# A nanobody against a Chloroflexota cyclic nucleotide-binding domain-containing protein

Target sequence: MSNQVRVFESSTDGENIAAGHVIFSQGDHGDKMYAVQSGEVDILFNGKVVETVGEGGIFGEMAIIDEAPRSAGAVARTDCKIVPVDQKRFLYMVQNTPFFAISVMRVISQRVRKLDRLSYESEQK

Starting nanobody, numbered sequentially along the chain: QVKLEESGGGLVQAGGSLRLSCAASGRTVSILDVGWFRQTPGKERELVAAIMAKSDDTHYADSVKGRFTISRDNAKSTVYLQMNSLKPEDTAVYYCAALDLSRFATYWGPGTQVTVSS

All structures and changes in binding described here are computed predictions, not measurements.

## Around target F99

With L99P in CDR3, predicted binding comes out stronger than for the starting design. Leucine lies against target F99 and F100; proline keeps both and adds target S103. Nearby, binder D33 gains a salt bridge to target R106 as binder D57 loses its own, and binder A50 and M52 settle against target F99. Proline may stiffen the loop in a shape that suits this helix. This design becomes the incumbent.

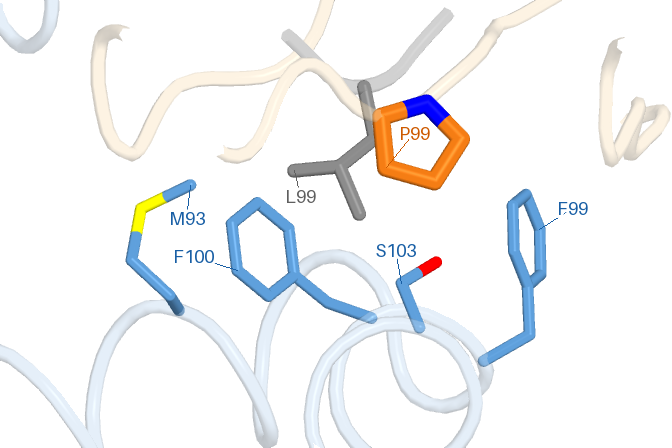
L99P beside target M93, F99, F100 and S103, with the old side chain gray, the new one orange and target residues blue. The close-ups each come from a single predicted structure, whose polar contacts are dashed; a bond that most other predictions lack is treated as absent in the text.

Let's talk about D33A/G35A in CDR1. The pair is predicted to hurt binding badly, and the variant cannot be placed reliably on the target. In the incumbent, binder D33 rests on target F99, hydrogen-bonds to target S103 and pairs with target R106, while binder G35 just grazes the same phenylalanine. Alanine can make neither polar interaction, a plausible cause, though the added methyl at position 35 may also matter.

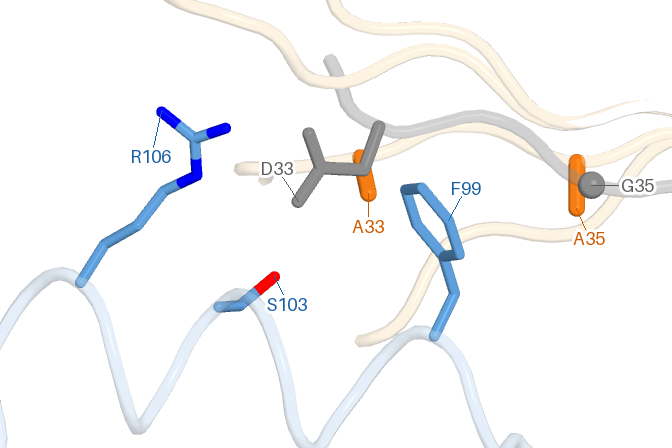
D33A/G35A with target F99, S103 and R106.

## Along CDR3

Versus the incumbent, the A97L/R103K/A105F variant is probably a far weaker binder. Binder R103 forms a salt bridge with target D13 and leans on Q37, while the two alanines make only glancing contact, one with target F99 and the other with M93 and F100. Lysine keeps the charge, so crowding by the enlarged alanine sites is a reasonable guess, but there is no dependable pose to check.

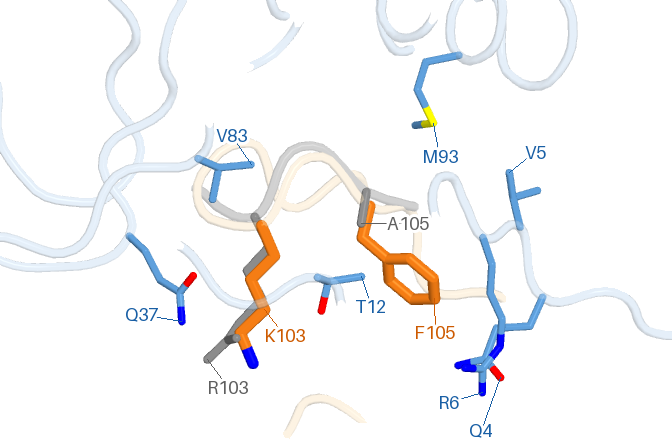
R103K and A105F with target Q4, V5, R6, T12, Q37, V83 and M93.

With S102N/F104Y/T106P, predicted binding comes out far weaker, again without a trustworthy pose. The incumbent's F104 nestles among target M33, V85, R89, F90, M93 and F100, a largely greasy pocket where a hydroxyl could be costly. But proline also removes binder T106's hydrogen bond to target T97, and asparagine enlarges binder S102, which skims the target's strands around Q37. Any of these could be responsible.

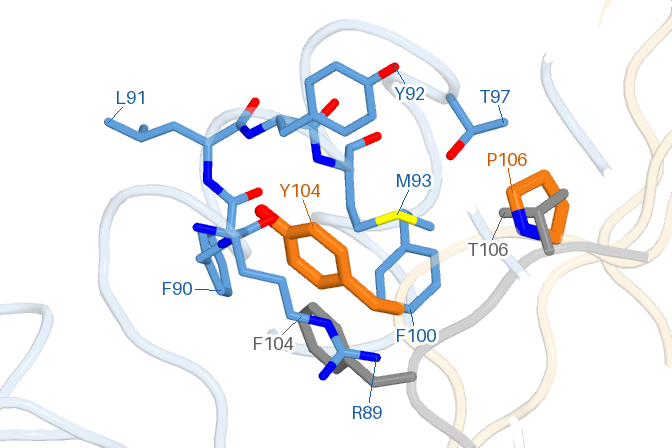
F104Y and T106P, laid onto the incumbent's pose, with target R89, F90, M93, T97, F100 and neighbors.

The next round brings D33L/L101D/T106E. It is expected to hurt binding severely, and the complex is too uncertain to read. Leucine cannot reproduce binder D33's polar bonds. Meanwhile, one carboxylate replaces binder L101, which sits against target F100, S103 and V104, and another replaces the threonine beside target T97. Charge is probably a poor match for this mostly nonpolar surface, although the effects cannot be separated.

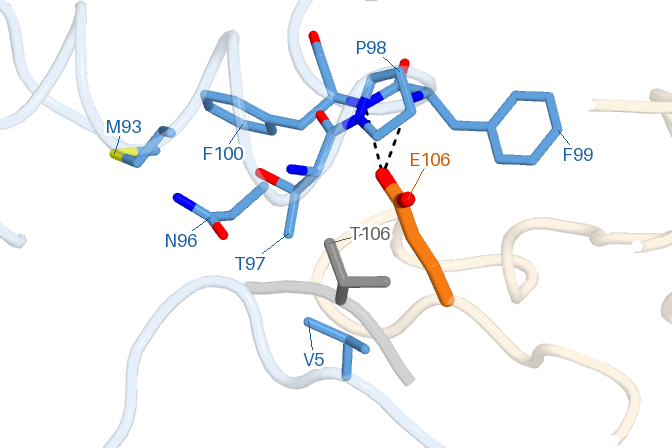
T106E with target V5, M93, N96, T97, P98, F99 and F100.

Against the incumbent, A97N/L101T is probably the weaker binder, and its position on the target is unresolved. Both replacements put polar groups where nonpolar ones face aromatic rings: binder A97 near target F99, and binder L101 on target F100. The shorter threonine may also struggle to reach target V104. Nothing from these unplaced variants is carried forward.

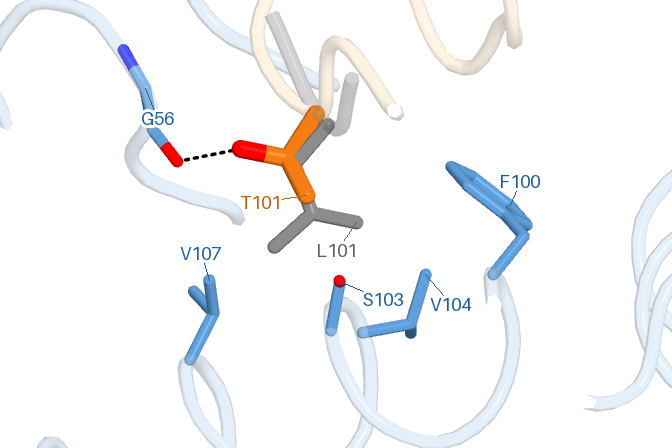
L101T with target G56, F100, S103, V104 and V107.

## CDR3 beside target M93 and T97

With S102A/A105D/T106L, modelled binding comes out stronger than for the incumbent. Binder L106 gives up threonine's hydrogen bond but stays against target T97 and now reaches F100, while binder F104 adds target V104. Binder A102 skims the same strands as the serine did, and D105 lightly touches target S11 as well as M93 and F100. Better nonpolar packing is an attractive explanation, though no replacement is tested alone here. All three enter the new incumbent.

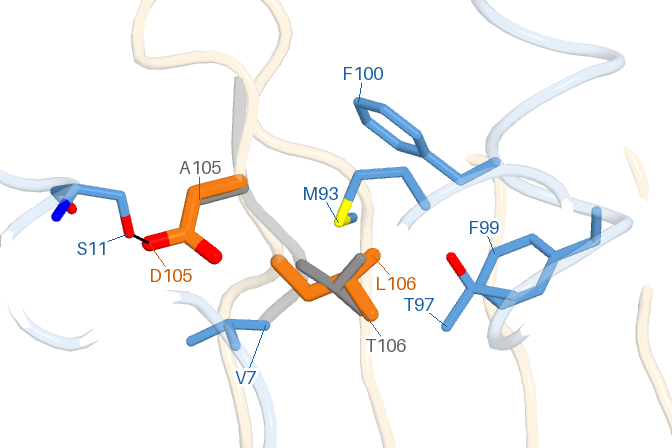
T106L and A105D with target V7, S11, M93, T97, F99 and F100.

Now consider D105L. It is predicted to hurt binding, so the aspartate stays. Leucine exchanges the light contacts for packing against target E9, while binder F37 loses target T97 and binder F104 loses target V104. A greasy side chain beside a glutamate may offer little, and it seems to disturb better contacts elsewhere.

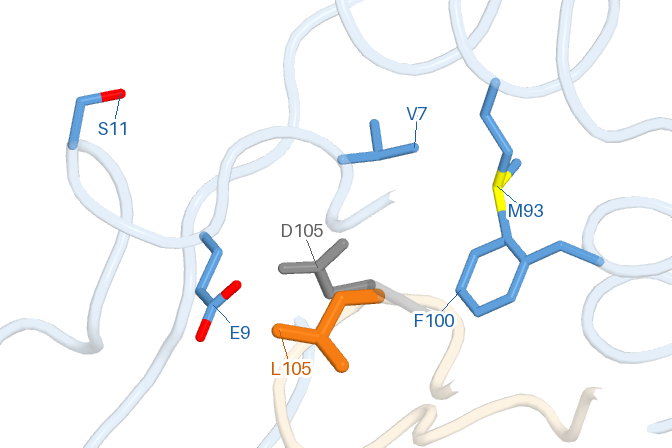
D105L with target V7, E9, S11, M93 and F100.

Compared with the incumbent, L101G/D105I is likely a much weaker binder, with no credible docked arrangement. Glycine removes the side chain that covers target F100, S103 and V104, and may loosen the loop. Isoleucine puts a branched hydrocarbon where aspartate only brushes the target. This round cannot apportion the loss.

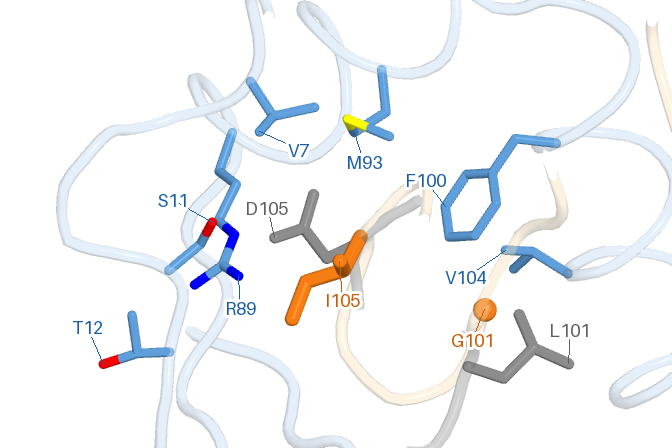
L101G/D105I, laid onto the incumbent's pose, with target S11, R89, M93, F100, V104 and neighbors.

With D33E/L101V/L106W, predicted binding comes out weaker. Binder E33 preserves the aspartate's interactions. Binder V101 keeps target S103 but trades F100 and V104 for I58 and V107, and binder W106 spreads onto target M93 and F99. Binder F37 leaves target F99, as the framework picks up target Q4 and V5. The added contacts apparently do not repay those lost, and the incumbent stands.

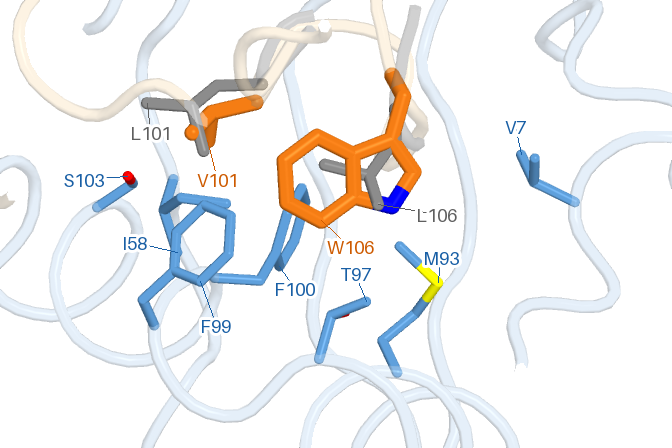
L101V and L106W with target V7, I58, M93, T97, F99, F100 and S103.

## CDR1 and CDR2

Let's turn to R27Y/G35I. It is expected to hurt binding. Neither arginine nor tyrosine at binder position 27 holds a steady contact in these models. Binder I35 grazes target T97 and F99, but binder D33 and F37 both lose their packing against that phenylalanine, and F37 also loses target T97. Although binder H59 picks up the ring, glycine probably leaves room that isoleucine takes away.

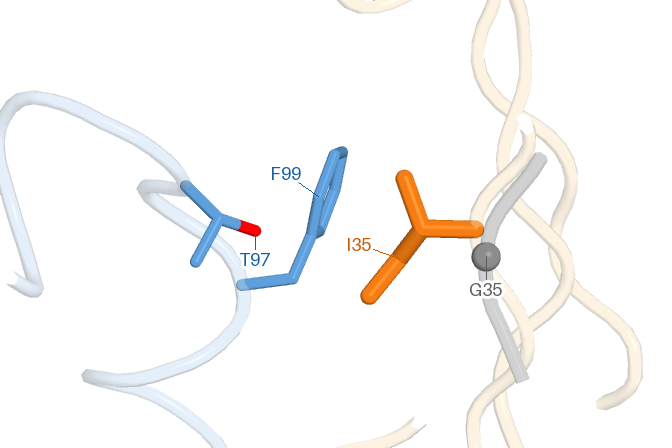
G35I with target T97 and F99.

Versus the incumbent, G35M/R103S/D105T is probably the weaker binder. Binder S103 retains the backbone hydrogen bond to target R89 and now hydrogen-bonds to Q37, while binder T105 remains peripheral. Binder M35 presses against target T97 and F99, and binder H59 again meets that ring, but binder D33, F37 and P99 lose it. The resemblance to the previous round suggests crowding at position 35, without proving it. Neither variant is kept.

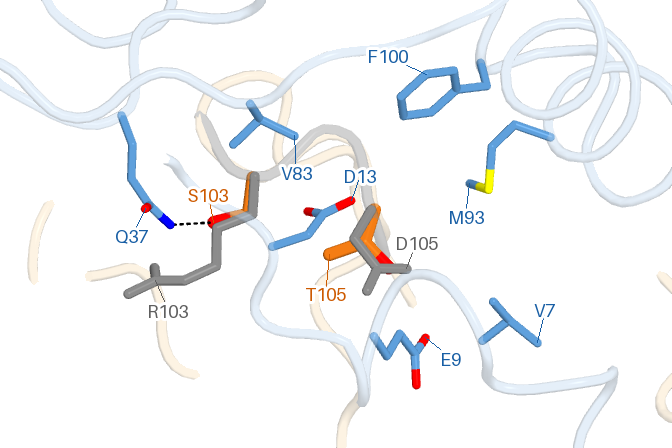
R103S and D105T with target V7, E9, D13, Q37, V83, M93 and F100.

With M52L in CDR2, computed binding comes out stronger, making this the incumbent. Methionine lies against target F99, whereas leucine only brushes it and target R106. The contacts do not explain the gain; perhaps a less flexible side chain is cheaper to hold in place.

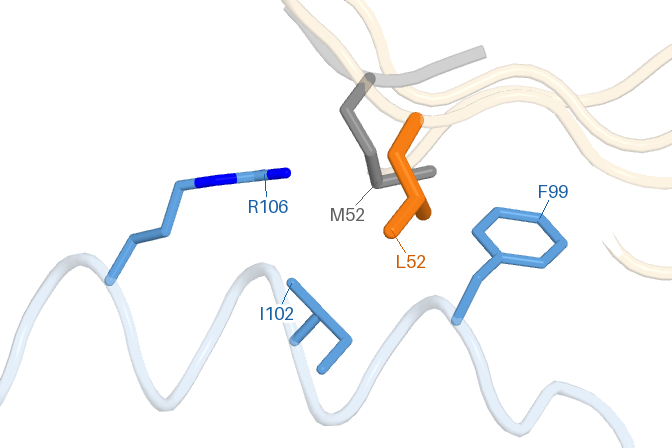
M52L with target F99, I102 and R106.

Next comes T28S/I31D in CDR1. It is predicted to help binding, and both replacements are carried forward. Neither position touches the target steadily, before or after, so any effect is presumably indirect, through loop shape or overall charge.

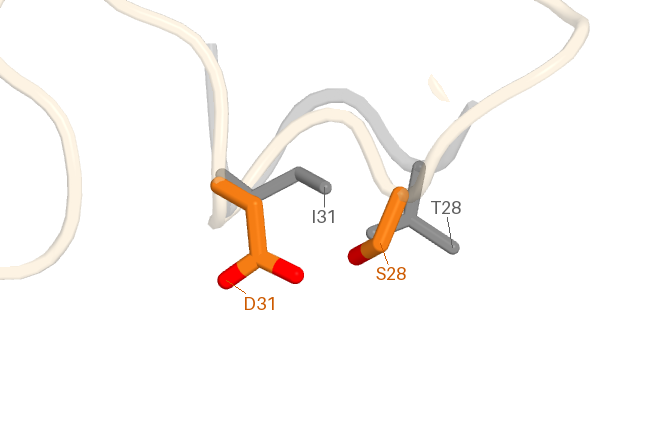
T28S/I31D, with no target residue close enough to be drawn.

## The loops facing target M93 and F100

Relative to the incumbent, the D105I variant is probably a far weaker binder. Aspartate just touches target M93 and F100; isoleucine also brushes target S11, T12 and R89, and binder L106 gains target M93. These additions do not explain the loss, but together with D105L the result suggests that this partly polar margin disfavors bulky hydrophobic side chains.

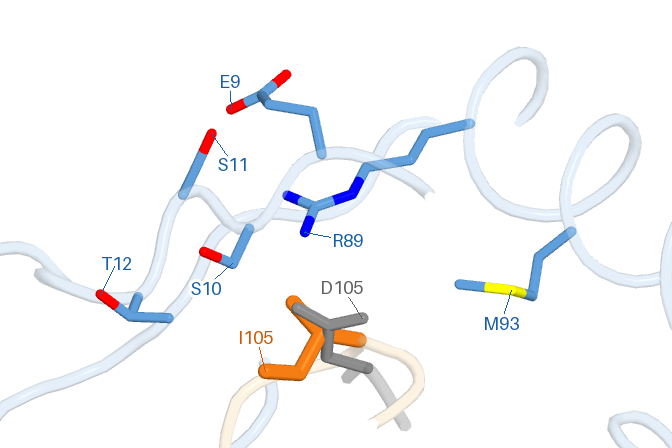
D105I with target E9, S10, S11, T12, R89 and M93.

With G35V/L52S/L101Y, predicted binding comes out far weaker, and the nanobody shifts on the target. Binder Y101 keeps target F100 but swaps S103 and V104 for M93. Binder V35 now grazes target N96 and P98, and binder S52 lies against target F99. Despite some new packing elsewhere, binder D33 loses both its hydrogen bond and its salt bridge. Extra bulk at 35 or 101 may be pushing the interface out of register.

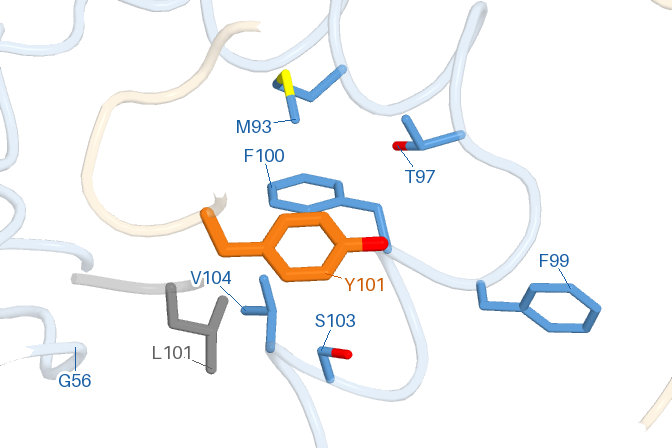
L101Y with target G56, M93, T97, F99, F100, S103 and V104.

Take L106I, in CDR3. It is expected to hurt binding greatly. Isoleucine keeps leucine's contacts with target T97 and F100 and even adds M93, so the contacts offer no explanation. Branching next to the backbone may fit this loop less well.

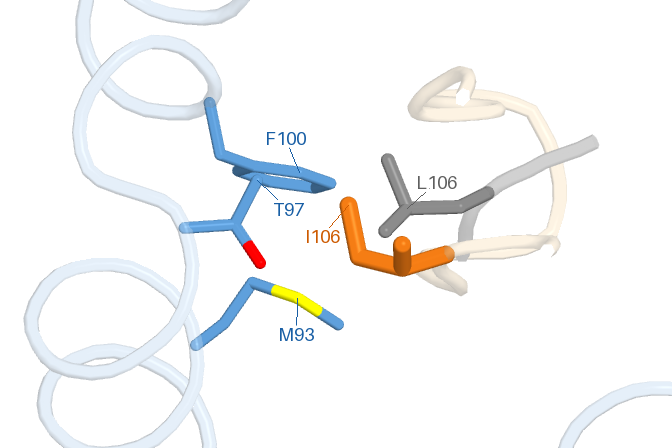
L106I with target M93, T97 and F100.

## What the target wants

The best design overall carries T28S/I31D/M52L/L99P/S102A/A105D/T106L. It is predicted to bind far better than the start, and its interface is modelled with confidence.

Final sequence: QVKLEESGGGLVQAGGSLRLSCAASGRSVSDLDVGWFRQTPGKERELVAAILAKSDDTHYADSVKGRFTISRDNAKSTVYLQMNSLKPEDTAVYYCAAPDLARFDLYWGPGTQVTVSS

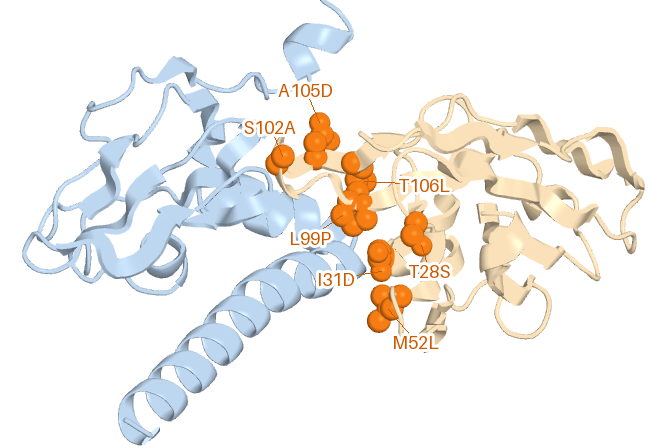
The final complex, with the target pale blue, the binder pale orange and side chains that differ from the start as orange spheres.

The predictions favor a close nonpolar fit around target F99 and F100. Binder F37, L47, A50 and P99 surround the first ring, while P99, L101, F104 and L106 cover the second, with F104 filling the pocket by target F90 and M93. Proline at binder position 99 and leucine at 52 and 106 each have support from single replacements; the case for L101 and F104 rests on contacts and combined changes.

The polar anchors are an acid at binder position 33, facing target S103 and R106, and backbone hydrogen bonds from binder R103 and F104 to target R89. The models also favor aspartate at binder position 105 and appear to prefer glycine at 35 and alanine at 97.

They argue against bulky hydrophobes at binder position 105, isoleucine at 106 and, less directly, any side chain at 35 or a polar, smaller or larger residue at 101. Extra contacts alone are a poor guide to predicted binding, especially when they displace those already made with target F99 and F100.